Substitutions in a nanobody modelled against a DUF952 domain-containing protein

The target is a DUF952 domain-containing protein from Kordiimonas sp.

Target sequence: MTEQPIFKLMRQEEWQQTAACTHFSGSADDKRDGFIHFSAGDQVVATAEKYFGDCETLHVLTIDTGKLPADALKWEASRGGALFPHLYAPMPLSAVARHDIVKRKDGGWRQLYEIEGIV

Starting nanobody, numbered sequentially along the chain: QVQLQESGGGLVQAGDSLRLSCAASGRTFNIYSMGWFRQAPGKEREFVAASDEYTSIADSVKGRFTISRNNAKNTVYLQMNSLKPEDTAVYYCVALVLLSNDDSSVVRVYTYWGQGTQVTVSS

The predicted pose of the binder on its target:
Amino acid sequence: MTEQPIFKLMRQEEWQQTAACTHFSGSADDKRDGFIHFSAGDQVVATAEKYFGDCETLHVLTIDTGKLPADALKWEASRGGALFPHLYAPMPLSAVARHDIVKRKDGGWRQLYEIEGIV
Amino acid sequence: QVQLQESGGGLVQAGDSLRLSCAASGRTFNIYSMGWFRQAPGKEREFVAASDEYTSIADSVKGRFTISRNNAKNTVYLQMNSLKPEDTAVYYCVALVLLSNDDSSVVRVYTYWGQGTQVTVSS
């Protein structure tokens, strides 16, 4: 990867449905919103703590942005004003550079910092 | 690398049973999870069953299919009972393999797929 990677967080069930596919079409929230939500490296832990406090296992996909469909990845403001990476196309699973399984520890997701590129 | 070899597919009649096997070979010392997916003609590949810390079975086959695993042989089995024409598909074995034997709360994995075995259920 020659650029900073982006990350997708998935629940166990979402990964099971995704593992079979050549392309990921999005979580339920992604499909409702019309694009796939990703996190930059400095957004992953906050996202996990805010939205994934109800699960004990996360699948974390490190994405090589160079393998995403040209011009489909956009950095857009969300609530709060920060820019987040949004993909307006199915994500090819060939874009996954690294796949980690992370177990919740001490009531949180601070162990995510062990993954390269998460700060 | 890990190679996955499925076997046990074939042509059967509705109501019959089949048992699929998938043996892993190569660099197999740390398989985290093994499982089965299927793809019917003209449809997307769908989850069937997985064996990791827990057993997971898709709702569409719950009560008819069971998954079991022999870790010493790096082999997963799918027992398919009360087969229906709707079960006709190519069945793919899948494995999640750990890079290391760490007891870390963060473990990197690789996904490997078999070539698939055809199951055809005639009415």
């Amino acid at each position: 990867m020659t650029e900073q990677p982006i990350f997708k967080l998935m629940r166990q069930e979402e990964w099971q449905q995704t593992a079979a596919c050549t392309h990921f079409s999005g979580s339920a929230d992604d499909k409702r919103d019309g694009f796939i939500h990703f996190s930059a490296g400095d957004q992953v832990v906050a996202t996990a703590e805010k939205y994934f406090g109800d699960c004990e296992t996360l699948h974390v996909l490190t994405i090589d942005t160079g393998k995403l469909p040209a011009d489909a990845l956009k950095w857009e403001a969300s609530r709060g004003g920060a820019l987040f990476p949004h993909l307006y196309a199915p994500m090819p699973l060939s874009a996954v550079a690294r796949h980690d399984i992370v177990k919740r520890k001490d009531g949180g997701w601070r162990q995510l910092y062990e993954i390269e590129g998460i700060v | 690398q890990v190679q996955l070899q499925e076997s046990g597919g074939g042509l059967v009649q509705a109501g019959d049973s089949l048992r699929l096997s998938c043996a892993a070979s190569g660099r197999t010392f740390n398989i985290y999870s093994m499982g089965w997916f299927r793809q019917a003609p003209g449809k997307e590949r769908e989850f069937v069953a997985a064996s990791d810390e827990y057993t997971s079975i898709a709702d569409s086959v719950k009560g008819r299919f069971t998954i079991s695993r022999n870790n010493a042989k790096n082999t997963v089995y799918l027992q398919m009972n009360s087969l229906k024409p709707e079960d006709t598909a190519v069945y793919y074995c899948v494995a999640l393999v750990l890079l290391s034997n760490d007891d870390s709360s963060v473990v990197r994995v690789y996904t490997y797929w078999g070539q698939g075995t055809q199951v055809t259920v005639s009415s």

All structures and binding outcomes here are computed predictions, and none comes from an assay.

Step 1 makes R108W and T111Y in CDR3, with the starting nanobody as the reference. The predicted effect is strongly negative, and neither is kept. Binder R108 lies against target R98 despite their like charges, while binder T111 only grazes target W15 and H99. The variant cannot be placed reliably on the target. The larger rings may fit poorly, but neither can be singled out.

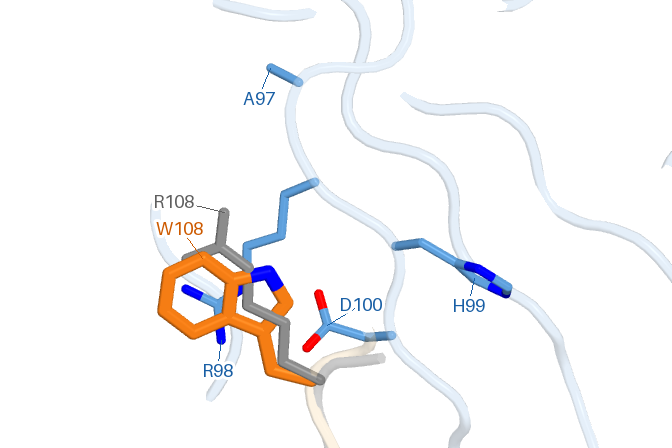
R108W near target A97, R98, H99 and D100, with the old side chain gray, the new one orange and target residues blue. Each close-up shows one of several predicted models, with close polar atoms joined by dashes; a bond that most other predictions lack is treated as absent in the text.

Step 2 combines S100G, S105V and V107T in CDR3 and is predicted to weaken binding, so the reference stays. Binder positions 105 and 107 keep their backbone hydrogen bonds to target K103 and I101, and position 100 still has no lasting contact. The new V105 reaches target Q111, but T107 gives up valine's packing against target I101. The salt bridge from binder E53 to target K103 also disappears.

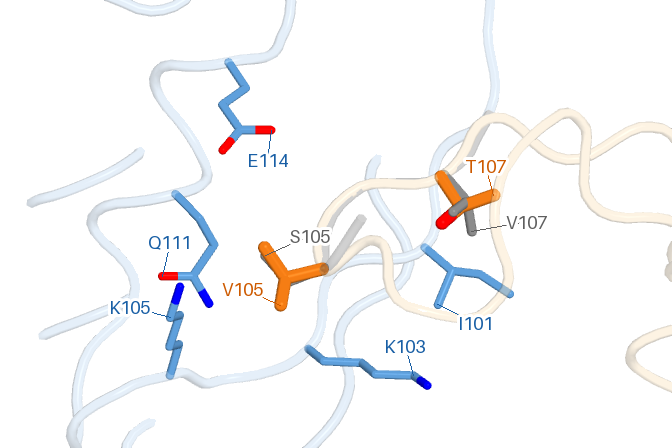
S105V and V107T with target I101, K103, K105, Q111 and E114.

Step 3 tries L96F and S105A in CDR3. Predicted binding is essentially unchanged, and the pair is not adopted. The larger F96 settles against target W15 and A19, which leucine reaches weakly or not at all, and A105 adds contact with target Q111. Binder E53 loses its salt bridge, however, and the framework contacts shift, so gains and losses may cancel.

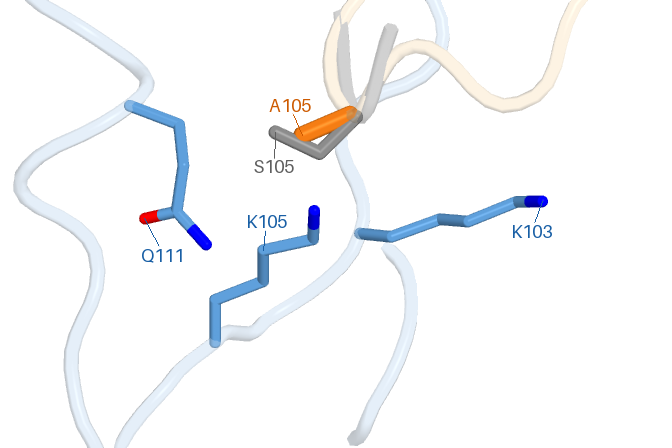
S105A with target K103, K105 and Q111.

Step 4 brings Y32H in CDR1, D52N in CDR2 and V109H in CDR3. The set is computed to be highly unfavorable and is dropped. In the reference, Y32 and V109 both rest against target I101, V109 also pairs its backbone with target H99, and D52 hydrogen bonds to target Q12. No dependable complex emerges for the variant. Polar histidines may be poor partners for the nonpolar isoleucine.

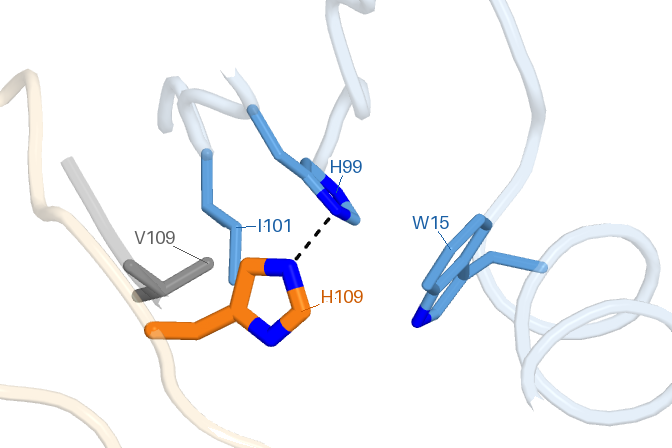
V109H with target W15, H99 and I101.

Step 5 makes S105E and V107N in CDR3. The pair is predicted to strengthen binding and becomes the reference. Binder E105 retains the backbone bond to target K103, lies along target K103 and K105, and forms a salt bridge with the latter. N107 keeps its backbone bond to target I101 but loses the packing there. An acid reaching a lysine is a plausible source of the gain, though the substitutions are not separated.

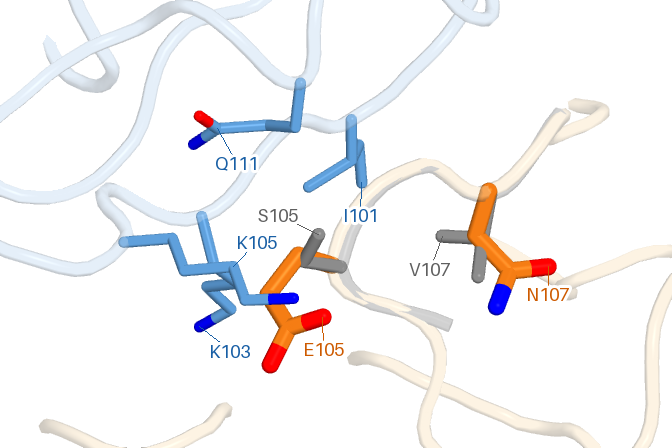
S105E and V107N with target I101, K103, K105 and Q111.

Step 6 introduces F29S in CDR1 and D52S in CDR2. The predicted effect is positive, and both enter the reference. Binder position 29 makes no stable target contact with either side chain. S52 hydrogen bonds to target Q12 as aspartate does, so that bond needs no charge. Binder E53 gains a hydrogen bond to target T57, but the contacts explain little else.

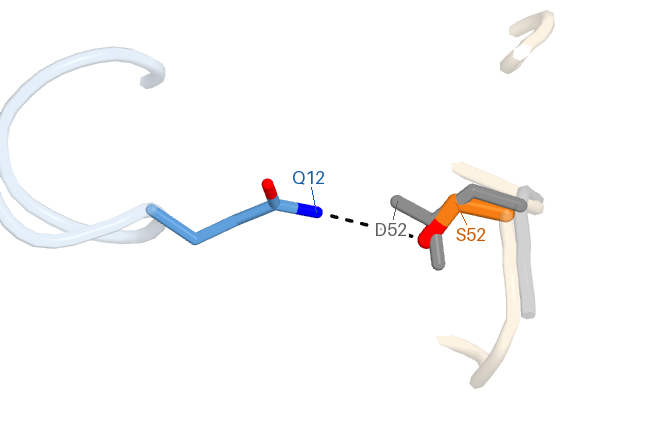
D52S with target Q12.

Step 7 tests N107D and V109S in CDR3. This variant is much less likely to bind, by the model, and is set aside. Both positions keep their backbone bonds, and S109 trades valine's packing against target H99 for an extra hydrogen bond to it. Further along, binder E105 loses its backbone bond and packing with target K103. An acid beside target I101, or the smaller polar residue at 109, may unsettle the loop's pairing with the target strand.

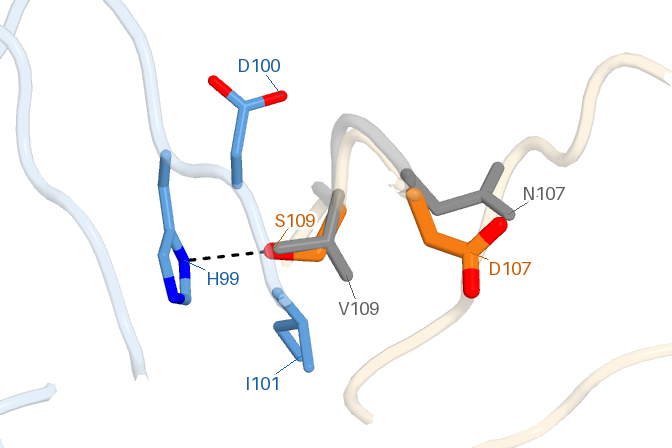
V109S and N107D with target H99, D100 and I101.

Step 8 makes D102P, S104L and Y110E in CDR3. The predicted effect is neutral, and the reference stands. Binder P102 gains a backbone hydrogen bond to target K103, while binder E53 loses its bond to target T57. Position 104 swaps a glancing contact with target E114 for one with target K103, and 110 stays unengaged. These peripheral positions appear tolerant.

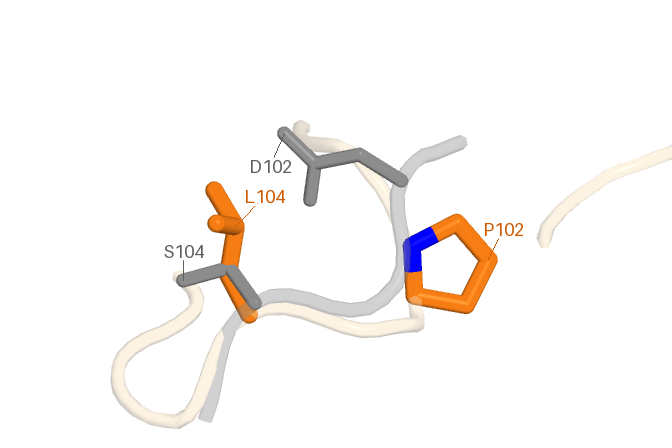
D102P and S104L, with the old binder laid onto the new pose and no target residue close enough to draw.

Step 9 combines L96V, S104R and V109D in CDR3. It is predicted to weaken binding sharply and is not carried forward. The model finds no trustworthy arrangement for the complex. Binder L96 and S104 only brush the target in the reference, whereas V109 sits against target H99 and I101. A carboxylate in that spot, close to target D100, is a likely liability, although it is not tested alone.

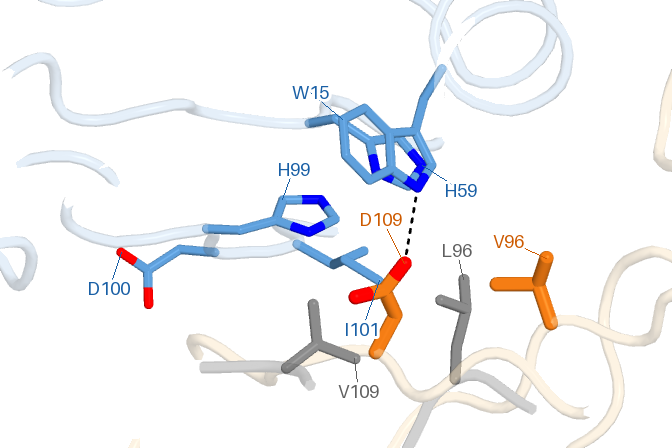
V109D and L96V with target W15, H59, H99, D100 and I101.

Step 10 makes Y32D in CDR1 and Y54H in CDR2, which is computed to be unfavorable and leaves the reference in place. The short, charged D32 hardly reaches target I101, where tyrosine makes good contact. Binder Y54 lies against target Q12 and hydrogen bonds to target E13, and histidine maintains neither interaction. Both tyrosines seem to offer useful reach and surface.

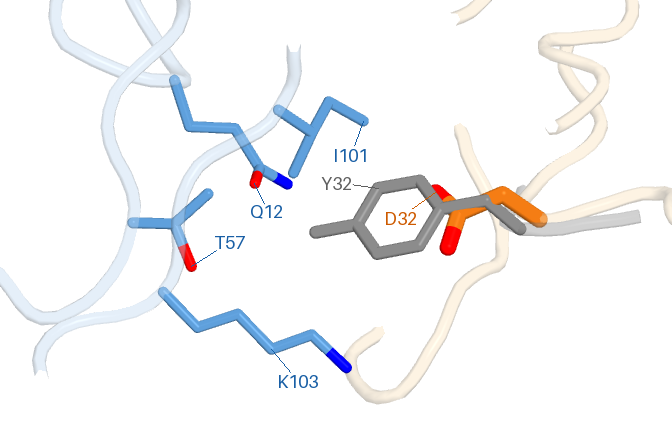
Y32D with target Q12, T57, I101 and K103.

Step 11 tries Y32W in CDR1 with N107Q and R108I in CDR3. The predicted effect is strongly negative, and the set is discarded. Binder W32 leaves target I101 for target Q12 and H59. I108 only skims the strand, losing arginine's packing with target R98 and the position's hydrogen bonds to target A97 and D100. Q107 keeps its backbone bond, but binder E105 comes away from target K103. New framework contacts evidently do not compensate.

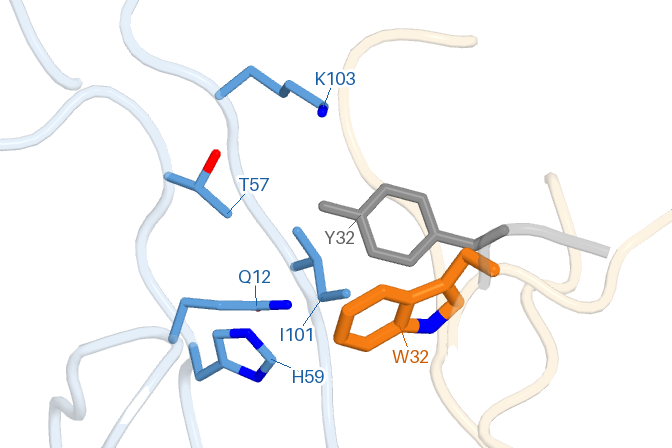
Y32W with target Q12, T57, H59, I101 and K103.

Step 12 makes Y54Q and S56Y in CDR2 and V109F in CDR3. By the model, this variant is far less likely to bind, and the reference is retained. Its position on the target is uncertain. The substitutions remove the ring that meets target Q12 and E13, add bulk near target Q16, and enlarge the residue facing target H99 and I101. Being hydrophobic may not suffice at binder 109 if the side chain is too large.

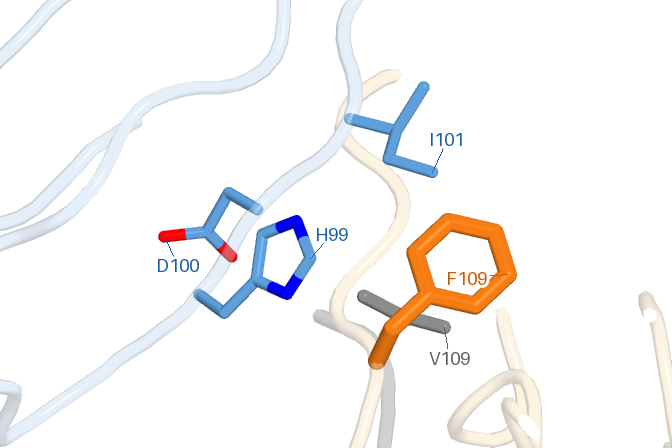
V109F with target H99, D100 and I101.

Step 13 pairs Y32D in CDR1 with E105D in CDR3. It is predicted to weaken binding and is not kept. The shorter D105 preserves the backbone bond to target K103 and the salt bridge with target K105, but no longer lies along K103. D32 again has little contact with target I101. Y32D is shared with step 10, which suggests that losing the tyrosine contributes.

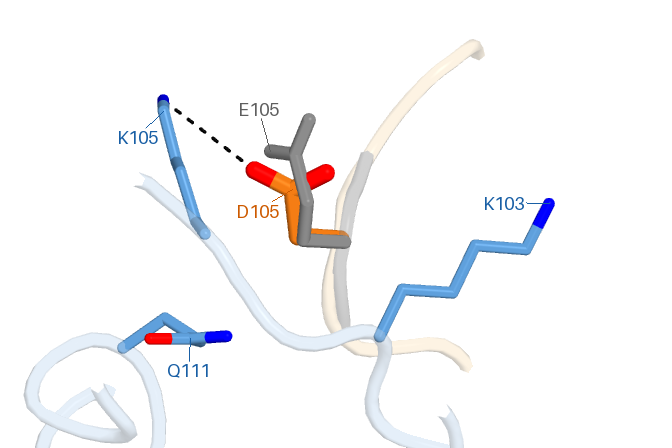
E105D with target K103, K105 and Q111.

Step 14 introduces S100G, D102P and N107G in CDR3. The combination is computed to be favorable and becomes the reference. Binder G100 and P102 make no persistent target contact, and G107 holds the backbone bond to target I101 without a side chain. The gains lie elsewhere: binder L96 meets target W15, L98 meets target I101, and Y54 hydrogen bonds to target Q12. Glycine and proline alter the shapes a backbone can take, so the loop may seat better.

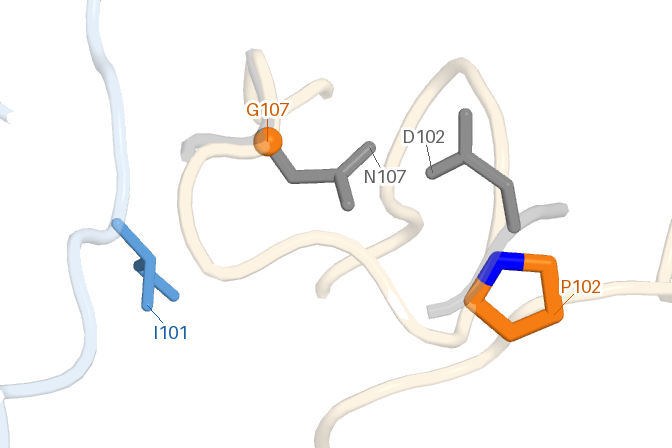
N107G and D102P with target I101.

Step 15 makes A50Q in CDR2 and E105Q in CDR3. The predicted effect is negative, so neither is retained. Binder Q105 still lies along target K103 and K105 and adds contact with target Q111, but its neutral amide cannot form the salt bridge. Q50 only brushes target Q12 and Q16, and binder S52 loses its bond to Q12. The result fits a role for charge at 105 without isolating it.

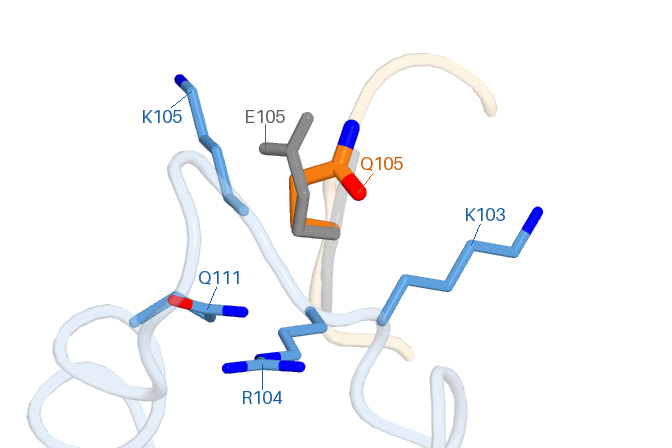
E105Q with target K103, R104, K105 and Q111.

Step 16 tests S56N in CDR2 with P102N and G107N in CDR3. The variant is less likely to bind, by the model, and the reference holds. Binder N56 gains a hydrogen bond and packing with target Q16, N102 grazes target K103, and N107 keeps the backbone bond. Yet the L96, L98 and Y54 contacts gained in step 14 vanish. Since G100 remains, those gains may depend on G107, P102 or both.

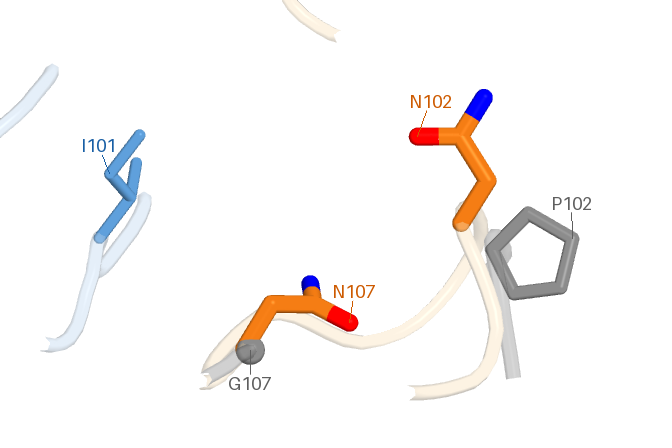
G107N and P102N with target I101.

Step 17 makes S104R and R108E in CDR3. The pair is predicted to weaken binding greatly and is not adopted. Binder R104 forms a salt bridge with target E114, and E108 replaces the like-charge pairing at target R98 with another. Meanwhile binder Y54 loses its bond to target Q12, L96 leaves target W15, and V109 leaves target D100. These losses may matter, but the contacts do not fully explain so large a drop.

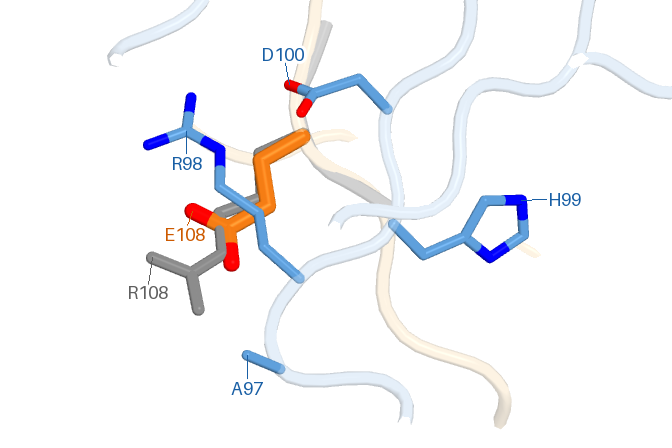
R108E with target A97, R98, H99 and D100.

The best design overall is the reference from step 14, carrying F29S, D52S, S100G, D102P, S105E and V107G. It is predicted to bind much more strongly than the starting nanobody, and its interface is modelled with confidence.

Final sequence: QVQLQESGGGLVQAGDSLRLSCAASGRTSNIYSMGWFRQAPGKEREFVAASSEYTSIADSVKGRFTISRNNAKNTVYLQMNSLKPEDTAVYYCVALVLLGNPDSEVGRVYTYWGQGTQVTVSS

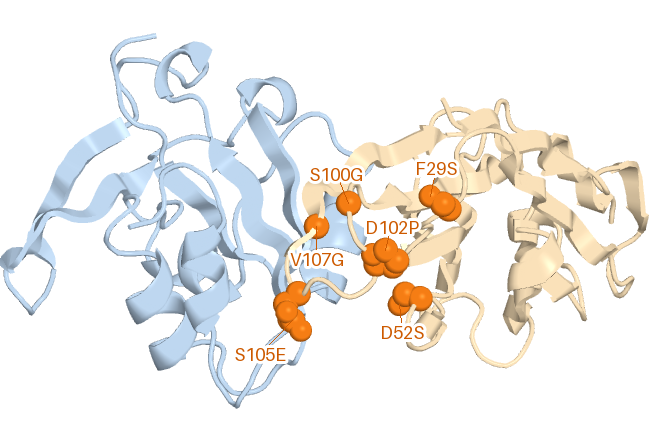
The whole final complex, with the target pale blue, the binder pale orange and side chains that differ from the start as orange spheres.

The predictions favor a CDR3 that runs along the target strand, with binder 105, 107 and 109 making backbone hydrogen bonds to target K103, I101 and H99. They favor glutamate at 105 to reach target K105, glycine at 107 alongside G100 and P102, and a compact nonpolar valine at 109. Binder V106 supplies nonpolar contact with target V102 and I115, as L96 and L98 do with target W15 and I101.

Outside CDR3, the favored binder has tyrosine at 32 against target I101, tyrosine at 54 bonding to target Q12 and E13, a small hydroxyl at 52 for Q12, and an acid at 53 for target K103. Framework F37, R45 and F47 cover target Q16, A19 and A20.

The predictions argue against replacing binder Y32, Y54, R108 or V109, and against shortening or neutralizing E105, though each was changed only alongside other substitutions. R108 is worth keeping despite the like charge of target R98, and new salt bridges are no assurance of better predicted binding when existing contacts are lost.